# Design review: a minibinder for the glycine cleavage system H protein

A lysine on a loop between two strands marks this site on the bacterial glycine cleavage system H protein, which uses that residue to carry its lipoyl group. All structures here are computed, and every verdict rests on a prediction of the interface, not on a measured affinity.

Target sequence: MKPEDLLYRESHEWAAIEEEGGSKIATIGISAFAVEQLTDITYLALPQIGKQVAAGEEIGELESVKAIASIYSPVTGEVIAVNETLPEKLELLNDDAYNDGWVAKIRVTDDSSLSGLLDYAAYTKQCQEG

Starting binder, 76 residues: GIEELAEEFVEAVGEYLKEHPLSQPERNEYRGRALAAFLRRARREGYSVEEGLEELRRIYSPEKMRRLLEAYEAVQ

That lysine is target K66, and binder I59, Y60, S61 and K64 gather around it. Nearby, target E63 forms salt bridges with binder R27, R31, K64 and R67. Target E61 and D40 add more negative charge, while target T42, Y43, A67 and I68 offer surfaces for packing. Swaps always refer to the binder, which has its own E63. Each variant is built on the running best, initially the starting design.

## The lysine loop and the acidic strand

Following K18A+R27M+K64A, the target is predicted to be bound far worse than by the running best. Binder K18 originally pairs with target D40, and binder R27 and K64 with target E63. The variant has no reliable pose. Shedding so much positive charge against an acidic surface is a plausible cause, though no single swap can be blamed.

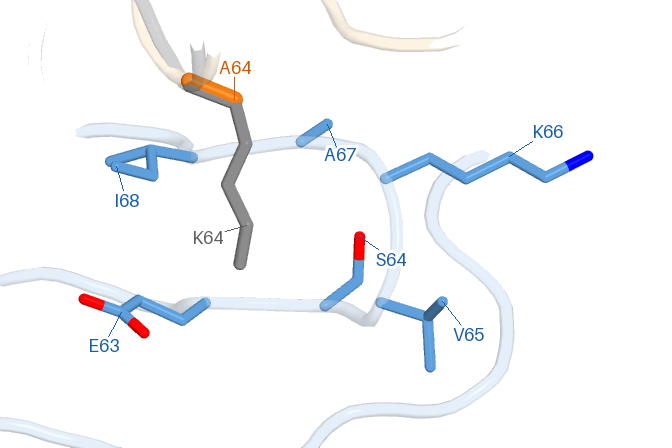
K64A laid onto the earlier pose near target E63 through I68, with the old side chain gray, the new one orange and target residues blue. Here and below, any dashes link polar atoms that lie close in one sampled model; only those that persist from model to model count as bonds in the text.

For predicted binding, Y60V is very harmful. Binder Y60 lies in a loop against target K66, and with valine the complex becomes uncertain. A short, branched side chain probably cannot cover the lysine's long hydrocarbon stem as a ring does.

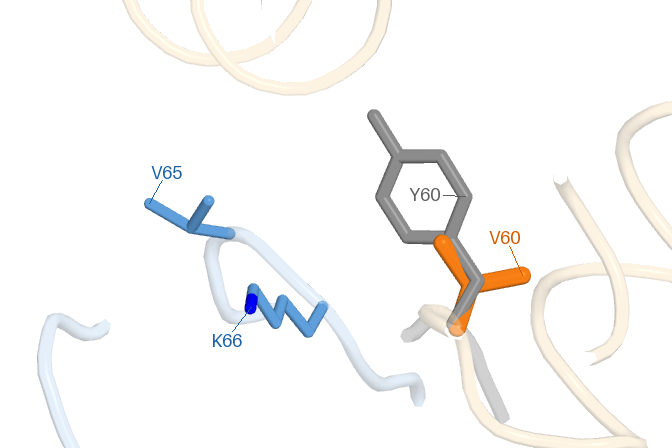
Y60V beside target V65 and K66.

The V10A+R67K variant's modelled engagement with the target fades sharply. Binder V10 in helix 1 only grazes target V65 and K66, whereas binder R67 in helix 4 bridges target E61 and E63. Lysine keeps the charge but may not span both acids as arginine's broad head does. With paired swaps and no dependable pose, that remains an inference.

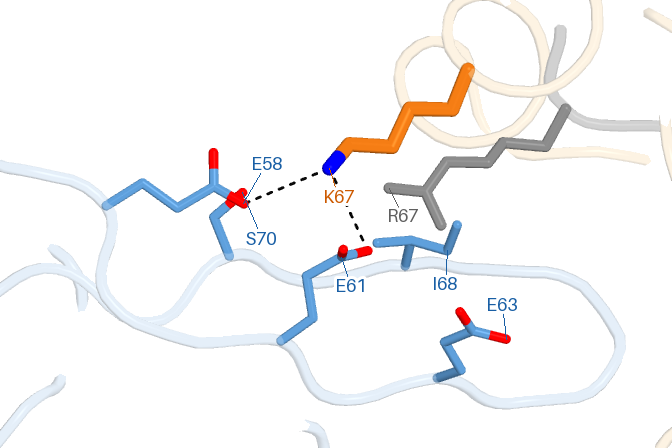
R67K with target E61, E63 and I68.

Predicted binding by the I59F+E63L variant trails that of the running best. Binder I59 in helix 3 rests on target K66, and binder E63 in helix 4 on target I68. Leucine might seem a natural partner for isoleucine, but the variant cannot be placed confidently, so contacts do not explain the loss.

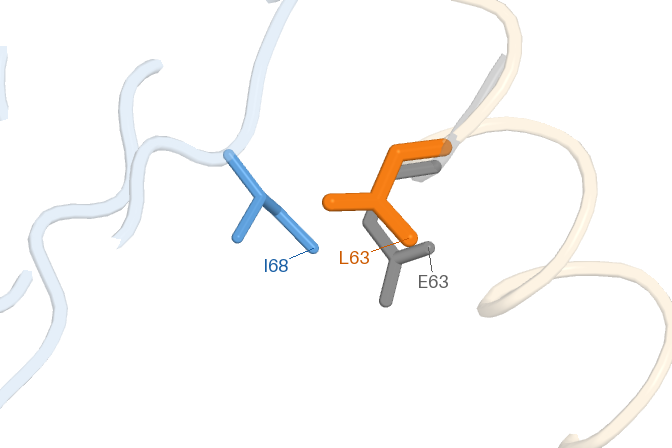
Binder swap E63L beside target I68.

## Helix 2 and the strand faces

Modelled next is Q24S+I59W, which appears to impair binding severely. Binder Q24 lies against target Y43 and hydrogen-bonds to target E63. Serine may fall short of both, while tryptophan may crowd target K66. No trustworthy pose emerges to tell these apart.

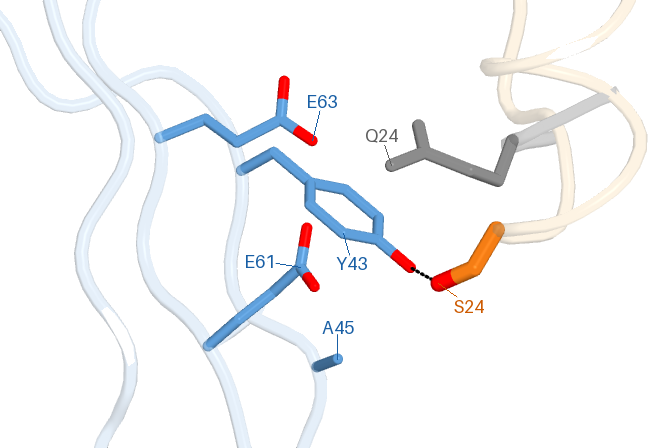
Q24S near target Y43, E61 and E63.

Following R27F, the target is expected to be bound worse than by the running best. Binder R27 hydrogen-bonds to target T42, leans on target Y43 and pairs with target E63. Phenylalanine could offer only the packing, and the pose becomes uncertain, suggesting that the polar tip matters.

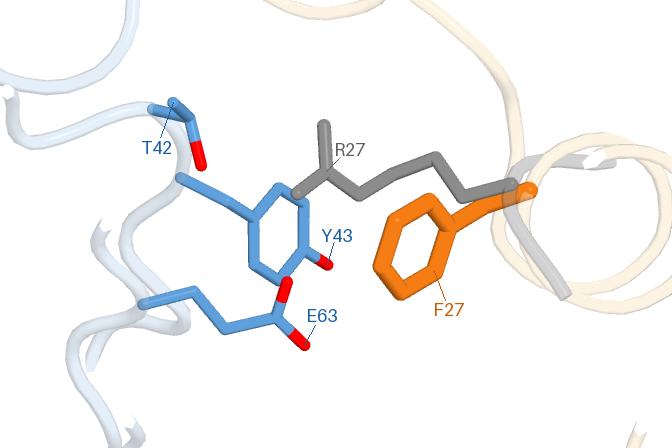
R27F laid onto the earlier pose, with target T42, Y43 and E63.

R31Q+K64N is highly detrimental to computed binding. Both original side chains form salt bridges with target E63, and binder K64 also lies along target K66, A67 and I68. No clear arrangement is found for the shorter, neutral amides. The cost could lie in the charge at binder position 31, the packing at 64, or both.

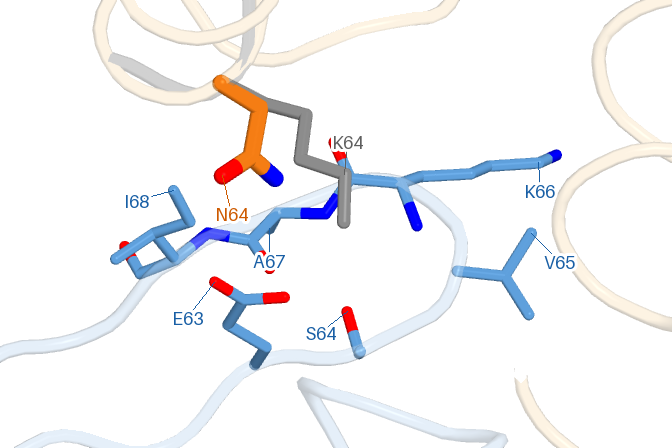
K64N laid onto the earlier pose, with target E63 through I68.

The R27H+S61M+K64I variant's engagement likely fades, according to the prediction. Binder S61 originally touches target A67 and shares a backbone hydrogen bond with target K66, but the new contacts cannot be read reliably. Histidine, short and mostly neutral, probably replaces binder R27 poorly, although the other swaps may contribute.

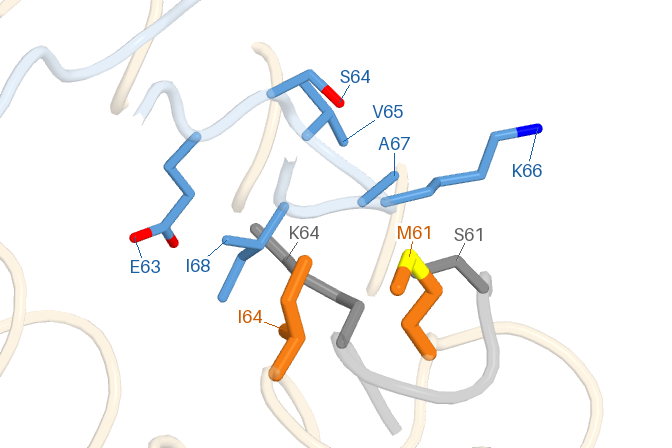
K64I and S61M beside target E63 through I68.

## The acidic rim and helix 1

Predicted binding by the P21K variant surpasses that of the running best. Proline in this binder loop has no steady contact, whereas lysine reaches a target helix and forms a salt bridge with E88 there. The gain plausibly comes from extending the interface to an unused acid. P21K is carried forward.

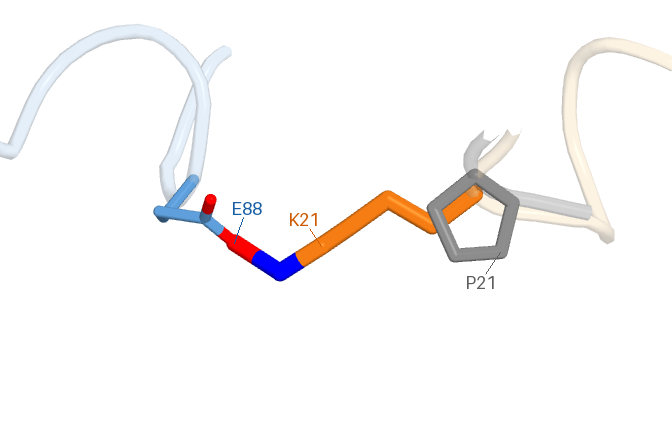
P21K with target E88.

When K18R+K21P is modelled, it appears to impair binding greatly. Restoring proline removes the bridge to target E88. Binder K18 had paired with target D40 and rested on target T42, but arginine only brushes these and target V65. Binder E63 also loses its contact with target I68. Keeping the charge at binder position 18 evidently does not guarantee keeping the salt bridge.

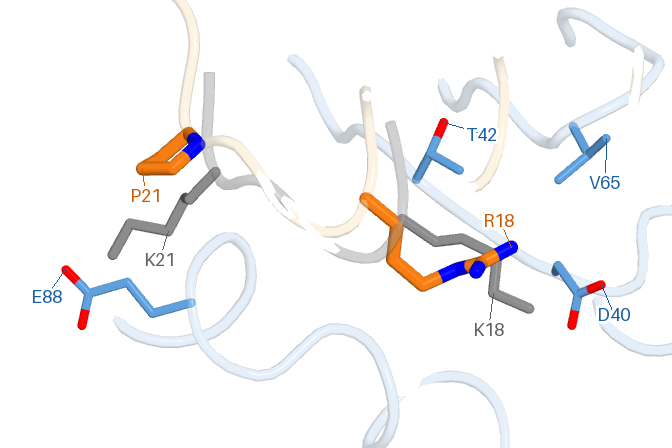
K18R and K21P with target D40, T42, V65 and E88.

Following V10P+Q24L, predicted binding falls far below that of the running best. The swaps alter a light touch on the target's lysine loop and binder Q24's packing against target Y43, leaving no credible pose. Proline may disrupt helix 1, but its effect cannot be separated from leucine's.

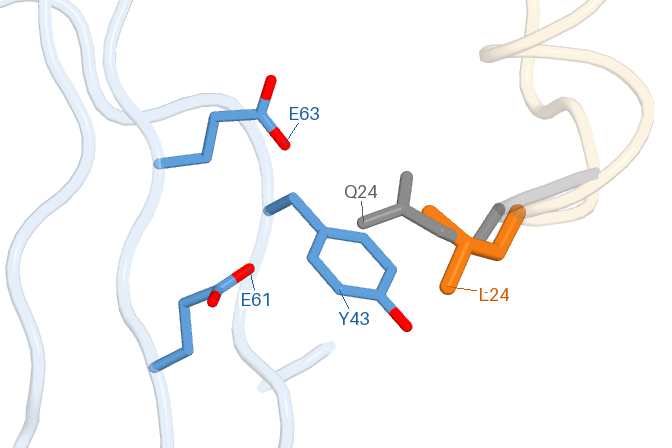
Q24L laid onto the earlier pose, with target Y43, E61 and E63.

For modelled binding, V10E+R27Q+K64S is very damaging. It adds an acid to helix 1, removes binder R27's charge opposite target E63, and shortens the side chain lying along target K66, A67 and I68. The binder's placement is unresolved, but poorer charge matching and lost packing are both reasonable suspects.

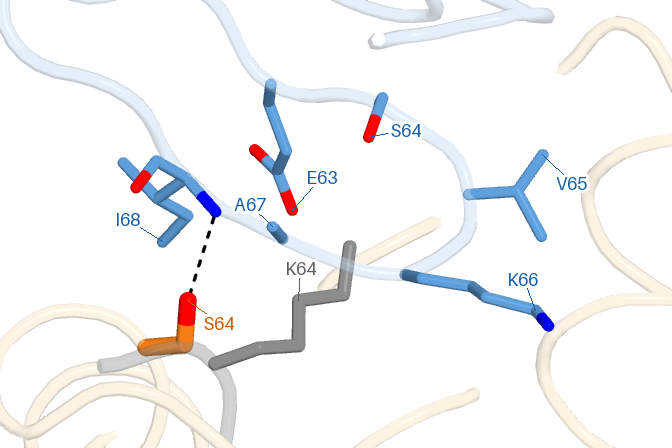
K64S beside target E63 through I68.

## Helix 4 and its approach

The K21A+Y60F+E63W variant's predicted engagement drops steeply. Alanine cannot keep the bridge to target E88, phenylalanine removes the hydroxyl from the ring beside target K66, and tryptophan adds bulk by target I68. No firm pose results. The lost bridge probably contributes, given the earlier gain from P21K.

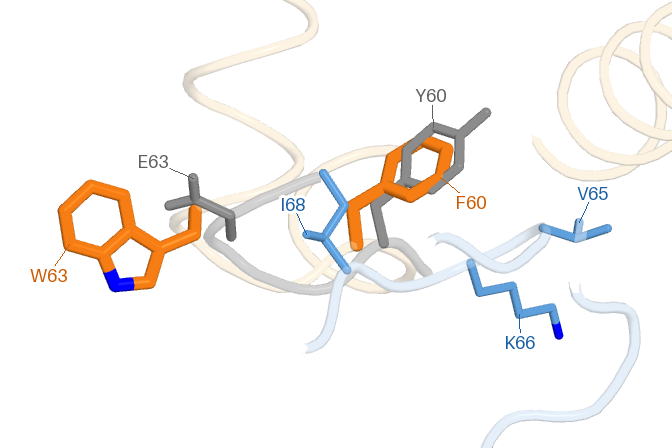
Y60F and E63W laid onto the earlier pose, with target V65, K66 and I68.

Computed binding by the Y60F+K64M variant exceeds that of the running best. Phenylalanine keeps the ring against target K66. Methionine gives up lysine's salt bridge to target E63 and its hydrogen bond to the backbone of target S64, yet still covers target K66, A67 and I68. Binder position 64 may therefore need a long, flexible chain more than a charge, particularly beside a target lysine. Neither swap is isolated, and both are carried forward.

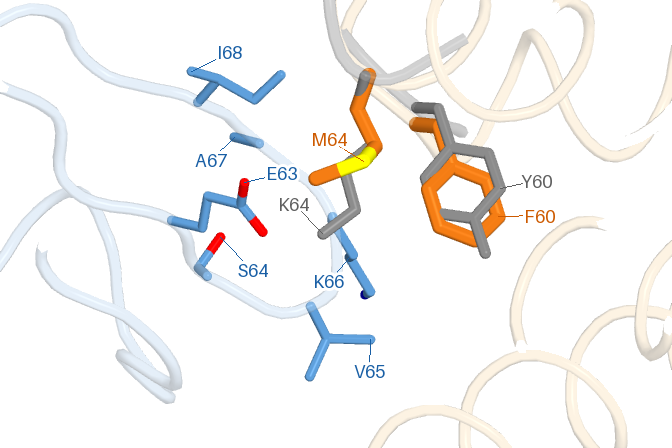
K64M and Y60F with target E63 through I68.

The model for F60Y+S61E+E70A suggests enhanced binding. The restored tyrosine still rests on target K66. Glutamate at binder position 61 keeps the backbone-to-backbone hydrogen bond with target K66 and the contact with target A67, but loses serine's additional bond to that backbone. Binder V10 stops packing against target K66, and binder position 70 has no steady contact before or after. These contacts do not explain the gain. All three swaps enter the running best.

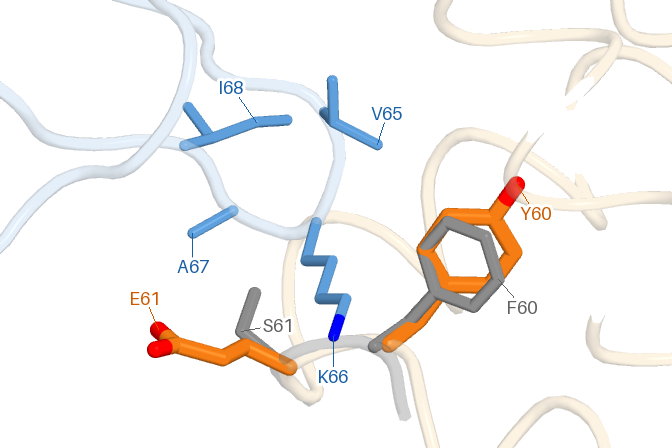
S61E and F60Y beside target V65, K66, A67 and I68.

Following V49A+R66E, the target is predicted to be bound better than by the running best. Neither binder position, in helices 3 and 4 respectively, touches the target steadily in either form. Binder M64 does gain packing against target E63, so a small indirect adjustment is possible, but the cause is unclear. Both swaps are kept.

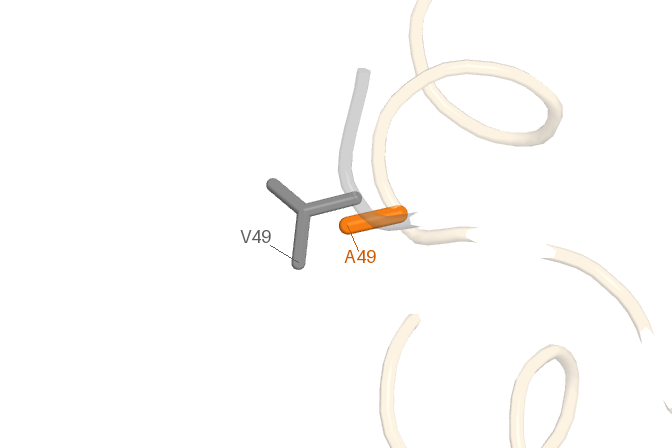
V49A, with no target residue close enough to be drawn.

## The aspartate and the paired glutamates

K18V is harmful to predicted binding. Valine preserves the contact with target T42 but loses the salt bridge with target D40. This lone swap suggests that packing is only part of what lysine supplies here.

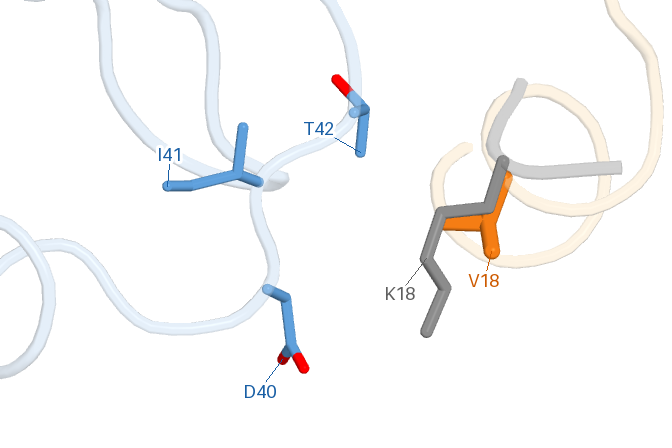
K18V with target D40, I41 and T42.

The R67Y variant's modelled engagement weakens greatly. Tyrosine still lies against target I68, but the bridges to target E61 and E63 disappear. Binder R27 also stops packing against target T42, and binder M64 against target E63. Arginine's hold on both acids may help seat the surrounding interface.

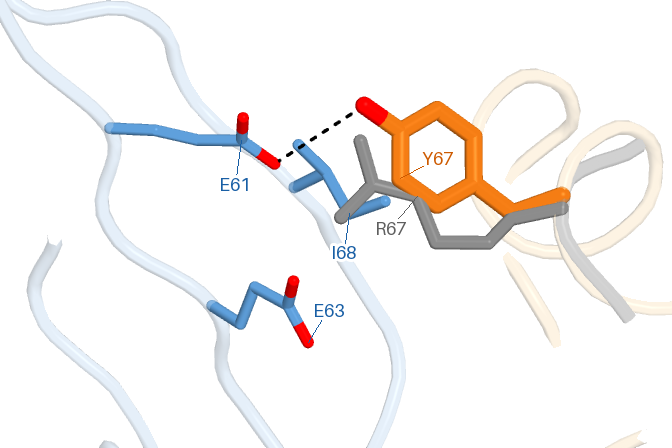
R67Y with target E61, E63 and I68.

## The interface as a whole

The best design overall is the V49A+R66E variant, which differs from the start by P21K+V49A+S61E+K64M+R66E+E70A. It is predicted to bind far better than the starting design, and its interface is modelled with confidence.

Final binder: GIEELAEEFVEAVGEYLKEHKLSQPERNEYRGRALAAFLRRARREGYSAEEGLEELRRIYEPEMMERLLAAYEAVQ

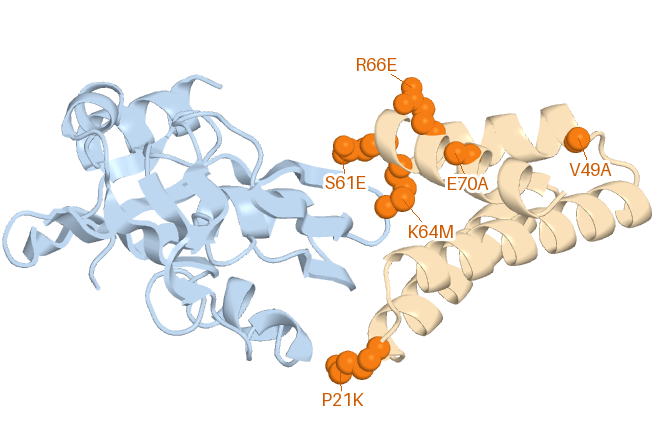
The final complex, with the target pale blue, the binder pale orange and side chains that differ from the start as orange spheres.

The predictions favor long, positive side chains facing the target's acids. Binder R27, R31 and R67 converge on target E63, with R67 also reaching target E61, and binder Q24 hydrogen-bonds to both acids. At the edges, binder K18 pairs with target D40 and binder K21 with target E88. Single swaps support the choices at 18, 21, 27 and 67, while evidence for 24 and 31 comes only from combinations.

Around target K66, A67 and I68, the predictions favor packing: an aromatic ring at binder position 60, a long, unbranched side chain such as methionine at 64, and a loop that keeps the backbone hydrogen bond at 61, whether with serine or glutamate.

They disfavor aromatics in place of binder R27 or R67, and valine at binder positions 18 or 60. Less certainly, because those swaps never come alone, they also argue against aromatics at 59, hydrophobic replacements at 63, short side chains at 64, and treating lysine and arginine as interchangeable at 18 or 67.